Designing a nanobody against ribonuclease VapC

The target is bacterial ribonuclease VapC: MRFIDTNVLLYAISRDRHEREKGRRANEILADRDLAVSVQVLQEFYVQATRSSRPDPISHEQAVGLVESFMRFPVAPITAELMLAAFATGRRFRVSYWDAAILEAARSLGCDVVLSEDLSTDENYAGVRVVNPFAAKE

The starting nanobody, numbered sequentially along its chain: EVQLVESGGGLVQPGGSLTLSCAASGFTDYPLAMAWYRQAPGKKRELVAYILTEIYKKYMKSVKGRFTISRDNAKNSVYLQMNSLRAEDTAVYYCAASEGSDELSYWGQGTLVTVSS

This is the structural model for those sequences.
């Protein structure tokens, strides 16, 4: 089961032609059923997708419809236990709290892979590996 | 200039299948939302199926489970697979698209589907 970071979801709705290939790739990934997200990811998606400063924001109704569709995947809740685990992970691996929270959300659902452009790629965070799905293969 | 061109309509027997296609051109990039509407003679145009990216799909109640909307962003195309067709599905089918709002502001000319025993 692969955990999906917010930026993958945002590429799936991007209308920027410079992001066309990432958008295509993101939509291809999201056709898979063996995926997971967290409440944090869905919250960030809603805010970023509907923000009036975005060049082409989607409507509230469109964003809610997409969030409801993403909830077909397992969704990690924001809990005190998750927060405490994220404090420890952020300290151990010297990553930001928010990155540590994504890693611990993935771990809490039994994901061994996080798909993200923004986290360090190919790092193993105590059994959770980060993969950039948009990186060109060498 | 944005253009939407429907194809795939025709005459089919009840229980049969058809695939409608809509080719979109003139958009700067992928249309965010695309939809199929239909209008039977003497009736109001009604939403049949809606797709937002490849992710969120919505169907009218009477077609859910029989019709499938899909899209191919490489071809800028949207499709409506219609199975288990009924006489009540007879209508002109219209493709519609938006370019960044809820409002579907671009429309095709329509393609006729006739379901007749």
């Amino acid at each position: 089961m692969r955990f999906i970071d917010t930026n993958v979801l945002l590429y799936a709705i991007s209308r920027d032609r410079h992001e066309r290939e990432k958008g295509r790739r993101a939509n291809e990934i999201l056709a898979d059923r063996d995926l997971a997200v967290s409440v944090q990811v869905l919250q960030e998606f809603y805010v970023q997708a509907t923000r009036s400063s975005r060049p082409d924001p989607i409507s509230h109704e469109q964003a809610v419809g997409l969030v409801e569709s993403f909830m077909r995947f397992p969704v990690a809740p924001i809990t005190a236990e998750l927060m405490l685990a994220a404090f420890a992970t952020g300290r151990r691996f010297r990553v930001s709290y928010w990155d540590a929270a994504i890693l611990e959300a993935a771990r809490s659902l039994g994901c061994d892979v996080v798909l993200s452009e923004d986290l360090s790629t190919d790092e193993n965070y105590a059994g959770v590996r980060v993969v950039n799905p948009f990186a060109a293969k060498e | 200039e944005v253009q939407l061109v429907e194809s795939g309509g025709g005459l089919v027997q009840p229980g049969g299948s058809l695939t409608l296609s809509c080719a979109a051109s003139g958009f700067t990039d992928y249309p965010l939302a695309m939809a199929w509407y239909r209008q039977a003679p003497g009736k109001k145009r009604e939403l049949v199926a809606y797709i937002l990216t490849e992710i969120y799909k919505k169907y009218m109640k009477s077609v859910k489970g029989r019709f499938t909307i899909s899209r191919d962003n490489a071809k800028n195309s949207v499709y409506l697979q219609m199975n288990s067709l009924r006489a009540e599905d007879t209508a002109v089918y219209y493709c519609a698209a938006s370019e960044g709002s809820d409002e579907l502001s671009y429309w095709g000319q329509g393609t006729l589907v006739t379901v007749s025993s």

All structures and binding outcomes described here are predicted by computation, and none has been measured.

1. Q: What does T53->V do in the binder's CDR2? A: The modelled interaction gets stronger than in the starting design. Both threonine and valine rest against target I13. They are nearly the same size, but valine has a methyl in place of the hydroxyl, which probably suits this nonpolar neighbor better. The variant becomes the reference, the design on which further replacements are made and judged.

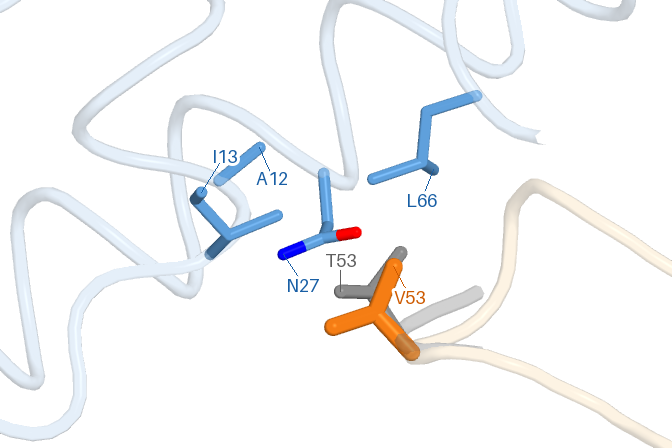
T53->V, with the old side chain in gray, the new one in orange, and target A12, I13, N27 and L66 in blue. In every panel, a dashed line is a polar contact in that particular model; the description keeps to bonds found in a majority of the models.

2. Q: How does D29->W in CDR1 fare? A: Computed binding stays about level. The aspartate forms a salt bridge with target R20, whereas tryptophan lies across target S14, R15, D16 and R20. The wider contact may just make up for the lost charge pair. The reference keeps D29.

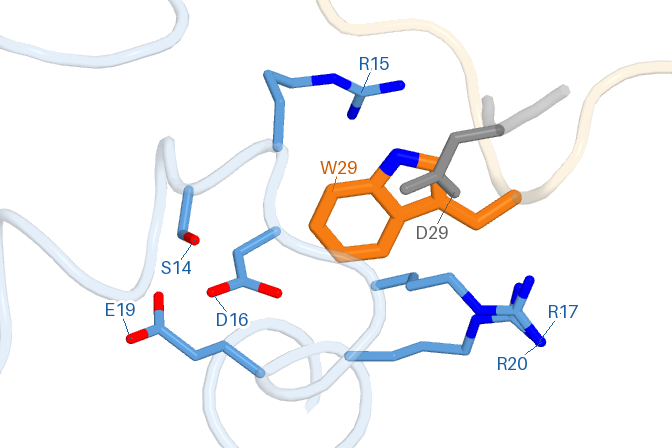
D29->W beside target S14, R15, D16, R17, E19 and R20.

3. Q: What if Y30->Q in CDR1 is combined with I55->H and Y56->Q in CDR2? A: The variant heavily underperforms in silico. In the reference, binder Y30 only grazes the target, but I55 sits against target L66 and F70, and Y56 against target G65 and L66. With all three replaced by polar residues, no reliable binding pose emerges. Lost hydrophobic contact is a plausible cause, though this variant cannot single out one replacement, and none is kept.

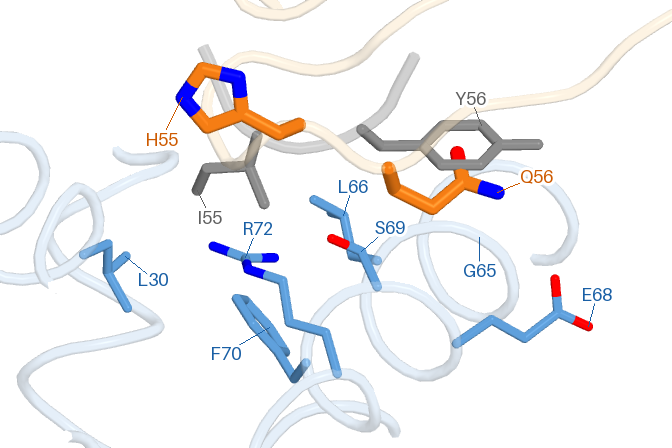
I55->H and Y56->Q near target G65, L66, S69 and F70.

4. Q: What happens with Y50->Q in CDR2? A: Computed binding goes down sharply. The tyrosine makes a hydrogen bond to target Q62, and the glutamine variant cannot be placed on the target with confidence. Glutamine can form hydrogen bonds too, so the reach and rigidity of the ring may be what matters. Y50 stays.

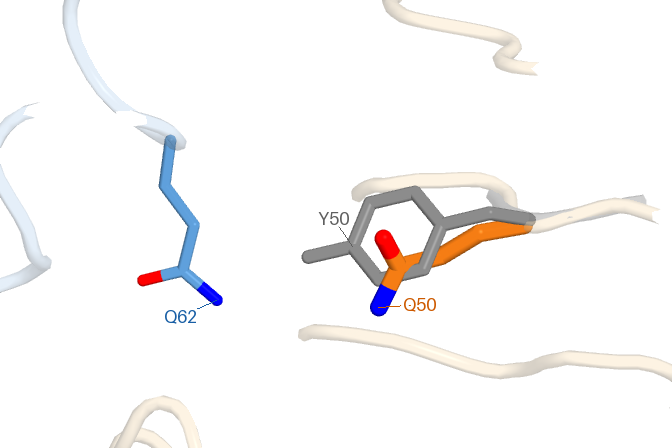
Y50->Q next to target Q62.

5. Q: What is the effect of L32->D in CDR1? A: It is strongly disfavored by the calculation. Leucine nestles against target I13 and R15, while aspartate leaves the complex without a dependable arrangement. An acid might seem a natural partner for that arginine, but the cost of burying a charge beside isoleucine probably outweighs any attraction. The reference retains L32.

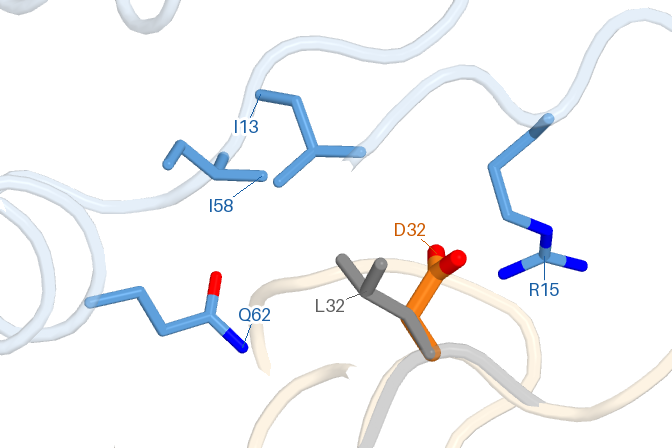
L32->D, with the variant laid onto the earlier design's pose, near target I13, R15, I58 and Q62.

6. Q: How does I55->H in CDR2 behave on its own? A: The modelled interaction gets much weaker. Isoleucine touches target L66 and F70, and its backbone hydrogen-bonds to target S69. The histidine variant has no trustworthy pose, perhaps because a polar ring is a poor match for this oily patch of helix. This replacement alone could account for the drop in variant 3, although that does not clear the other two. I55 remains.

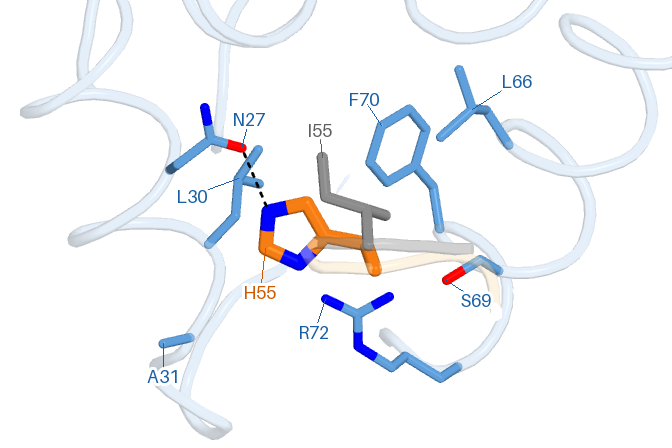
I55->H among target L30, L66, S69 and F70.

7. Q: What comes of making D29->W in CDR1 together with E54->H and Y56->W in CDR2? A: The combination outperforms the reference in silico. Binder W29 again trades the salt bridge for contact along the target's S14 to D16 loop and R20. Where E54 only brushes target N27, H54 hydrogen-bonds to it and leans on both it and target L30. W56 keeps the tyrosine's contacts with target G65 and L66, and its larger ring also reaches target E61 and Q62. Elsewhere, binder Y30 gains hydrogen bonds to the target's A12 backbone and N27, binder K58 gains a salt bridge with target E61, and binder V53 eases away from target I13. Since D29->W alone makes little difference, the gain probably involves the CDR2 replacements or the three acting together. All three enter the reference.

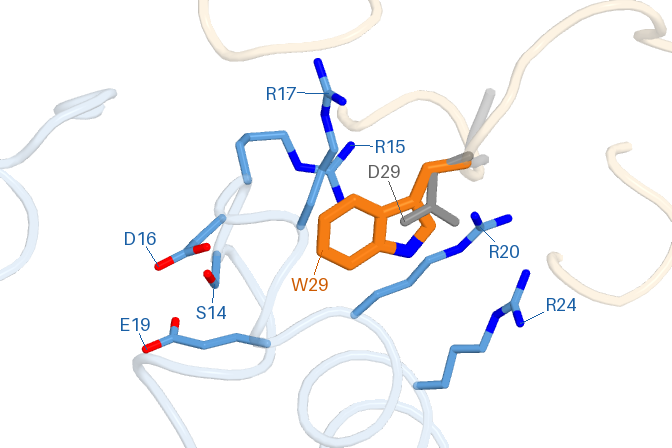
D29->W, with the old binder laid onto the new pose, beside target S14, R15, D16, R17 and R20.

8. Q: Where does V53->I in CDR2 lead? A: Computed binding goes up. In the current reference, valine only skims target A12, I13, N27 and L66. Isoleucine, longer by one carbon, settles against A12, I13 and L66, apparently filling a small nonpolar gap between target helices. I53 is carried forward in the new reference.

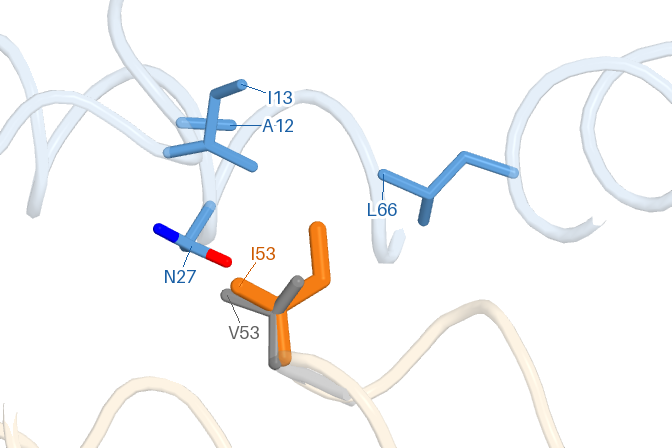
V53->I among target A12, I13, N27 and L66.

9. Q: What about H54->W in CDR2 with G100->Y and S101->K in CDR3? A: The calculation disfavors this set by a wide margin. In the reference, H54 engages target N27 and L30, and G100 lightly touches target R15 and D56. Binder S101 hydrogen-bonds to target D56, Q62 and the P57 backbone while resting on target I58. The variant yields no convincing pose. Every new side chain is bulkier, so crowding or lost hydrogen bonds could be responsible, but the effects cannot be separated. The reference is unchanged.

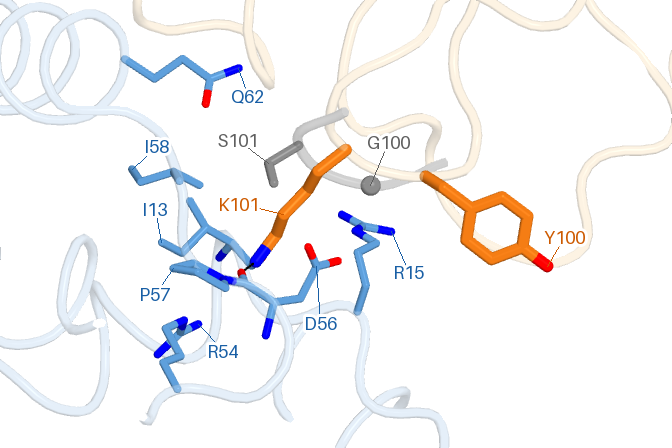
S101->K and G100->Y near target R15, D56, P57, I58 and Q62.

10. Q: How does the design respond to K58->G in CDR2? A: Its modelled interaction gets far weaker. Lysine pairs with target E61, whereas glycine makes no lasting contact. Binder I53 also loses its contact with target I13, and the S101 backbone loses its hydrogen bond to target D56. Both the missing charge and a more flexible backbone could contribute. K58 is kept.

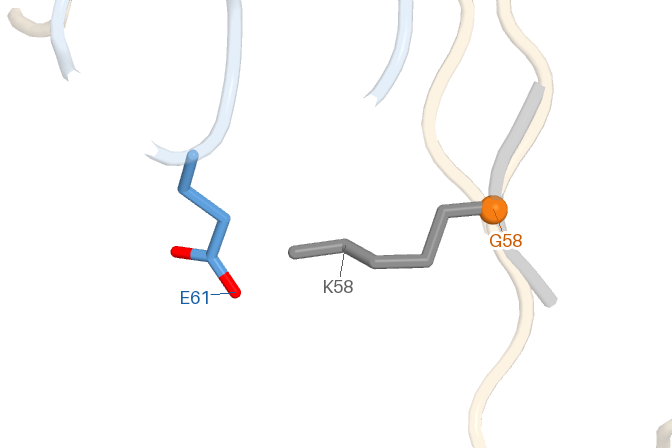
K58->G opposite target E61.

11. Q: What does K58->A do at the same position? A: Computed binding again goes down steeply. Alanine cannot replace the salt bridge to target E61, and binder Y30 no longer rests against target R15. Because alanine lacks glycine's unusual flexibility, the two variants together point to loss of the long, positive side chain as the likely cause. The reference holds on to its lysine.

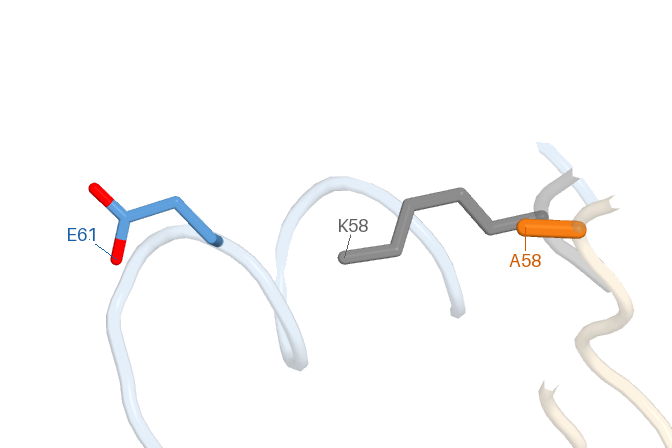
K58->A opposite target E61.

12. Q: What follows from W29->D and Y30->G in CDR1 plus H54->E in CDR2? A: This variant greatly underperforms in silico. D29 recovers the salt bridge with target R20 but gives up tryptophan's broad contact. The reference's Y30 hydrogen-bonds to target A12, R15 and N27 and lies against target R15, G23 and R24; glycine retains only the backbone hydrogen bond to R15. E54 loses histidine's hold on target N27 and L30, and binder D102 ends up near the like-charged target D56. Positions 29 and 54 simply return to their starting residues, which makes the missing tyrosine a natural suspect, though it is not tested alone. The variant is dropped.

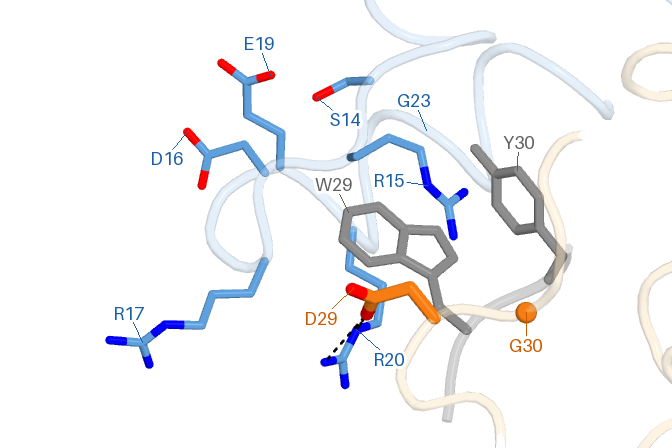
Y30->G and W29->D near target S14, R15, D16, R17, R20 and G23.

13. Q: How does I55->M in CDR2 turn out? A: It is heavily disfavored by the calculation. Isoleucine fits against target L66 and F70, while the methionine variant has no well-defined placement. Both histidine and methionine fare poorly here, so being nonpolar seems insufficient, and the compact, branched shape may matter too. I55 stays in the reference.

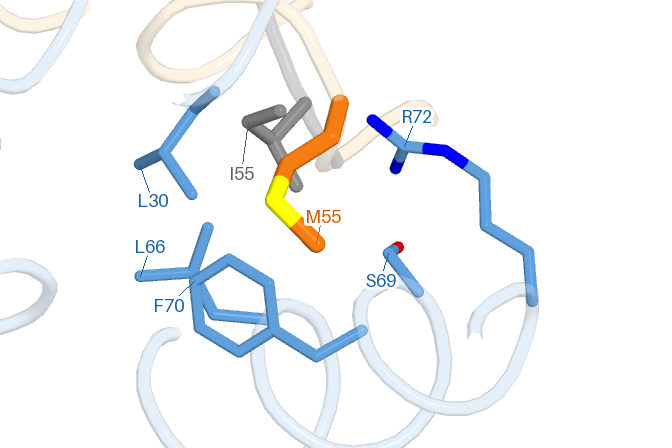
I55->M, with the variant laid onto the earlier design's pose, near target L30, L66, S69 and F70.

14. Q: What results from L52->V in CDR2? A: Computed binding goes down a long way. Leucine contacts target Q62 and L66, and with valine the bound arrangement is uncertain. Valine is shorter and branches closer to the backbone, so it may fail to reach the helix or may alter the loop's shape. L52 is retained.

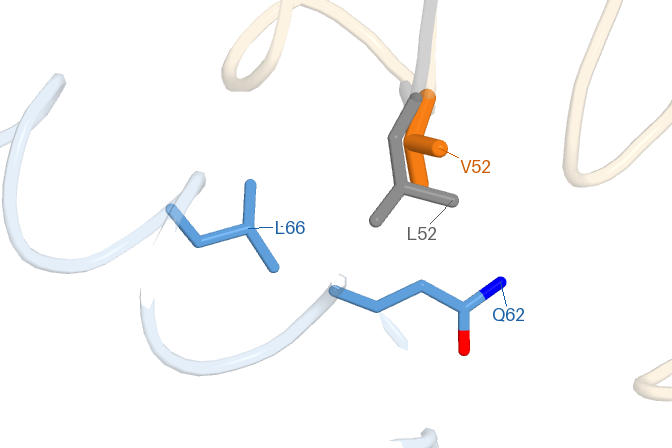
L52->V, with the variant laid onto the earlier design's pose, beside target Q62 and L66.

15. Q: What do W29->L and Y30->F in CDR1 do alongside L52->F in CDR2? A: Together they make the modelled interaction much weaker. No credible pose is available, so any explanation rests on the old contacts. Leucine offers less surface than tryptophan to the target's S14 to R17 loop and R20. F30 lacks the hydroxyl that tyrosine uses for side-chain hydrogen bonds, and F52 may crowd target Q62 and L66. Any of these could contribute, and none is adopted.

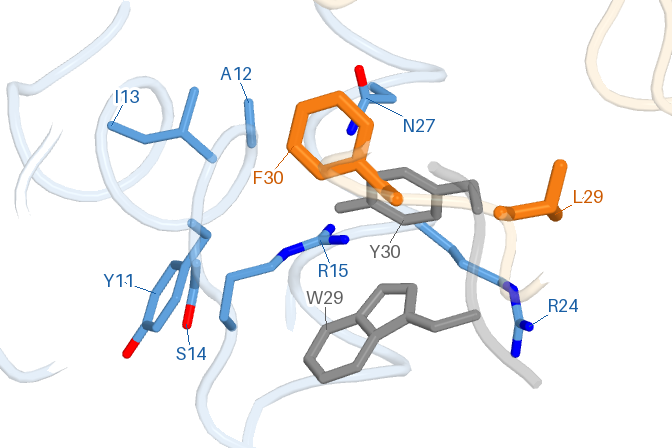
Y30->F and W29->L, with the variant laid onto the earlier design's pose, near target A12, S14, R15, R24 and N27.

16. Q: What is the outcome of S101->F in CDR3? A: The variant falls far below the reference in silico. Phenylalanine finds contacts with target I13, R15 and I58, but serine's hydrogen bonds to target D56, P57 and Q62 disappear. Binder Y30 also loses its packing and backbone hydrogen bond with target R15, and binder Y50 its hydrogen bond to target Q62. The large ring seems to gain contact at the expense of a wider polar network. The reference keeps S101.

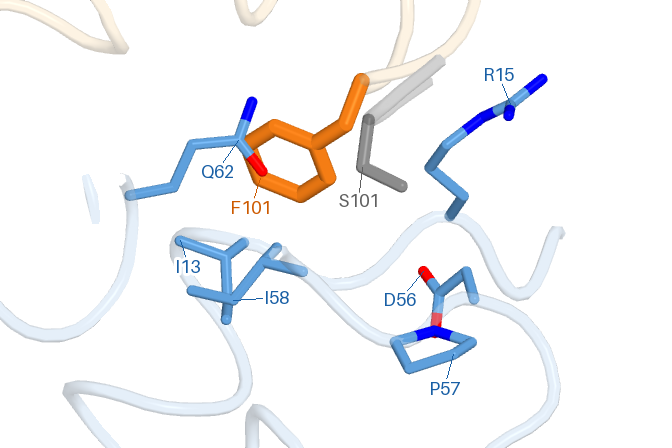
S101->F among target I13, R15, D56, P57, I58 and Q62.

17. Q: What happens when Y30->E, H54->F and S101->R change one residue in each CDR? A: Computed binding goes down drastically. The nanobody cannot be positioned reliably, so its new contacts are unknown. Glutamate removes the ring that lies against target R15, G23 and R24, and phenylalanine cannot reproduce histidine's hydrogen bond to target N27. Arginine could in principle pair with target D56, but may be too large for the space serine occupies. The share of each replacement is unresolved, and the reference stands.

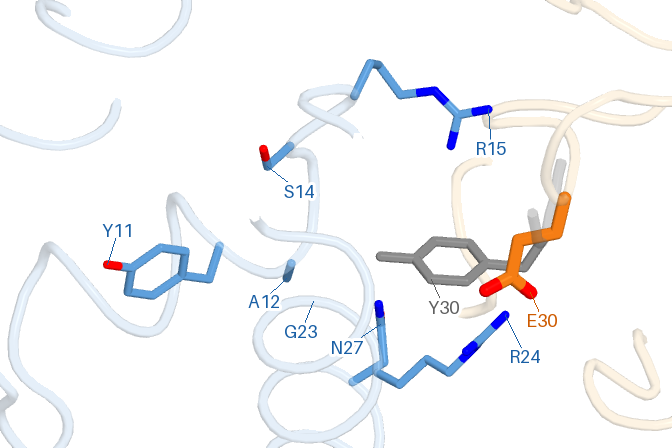
Y30->E near target A12, R15, G23, R24 and N27.

The best design overall is variant 8: EVQLVESGGGLVQPGGSLTLSCAASGFTWYPLAMAWYRQAPGKKRELVAYILIHIWKKYMKSVKGRFTISRDNAKNSVYLQMNSLRAEDTAVYYCAASEGSDELSYWGQGTLVTVSS

It carries D29->W, T53->I, E54->H and Y56->W. It far outperforms the starting nanobody in silico, and its interface is predicted with moderate confidence.

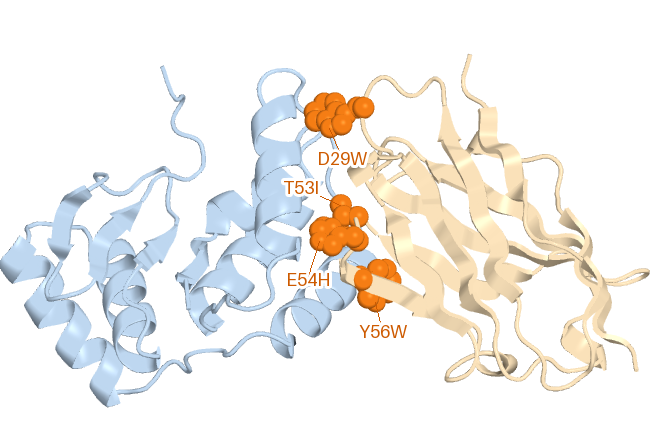
The whole final complex, with the target in pale blue, the binder in pale orange, and the side chains that differ from the start as orange spheres.

So what does VapC want from a binder? The predictions favor a closely fitted hydrophobic surface over target A12, I13, L66 and F70, supplied by binder L32, L52, I53 and I55. At position 53, computed binding rises from threonine to valine to isoleucine. Shape appears to count as much as oiliness, since even L52->V and I55->M are strongly disfavored.

Around that core, the predictions favor specific polar partners: binder Y50 for target Q62, the positive K58 for target E61, and a small, hydrogen-bonding S101 against the target's D56 to I58 loop. Binder Y30 links target A12, R15 and N27, though it is only ever replaced alongside other residues. The rings of binder W29, H54 and W56 are favored as a group, with W29 making little difference alone.

The calculations argue against an acid at binder position 32, a polar ring at 55, glutamine at 50, removal of the lysine at 58, and bulk at 101. Added size is favored where it appears to fill a gap while leaving the surrounding hydrogen bonds in place.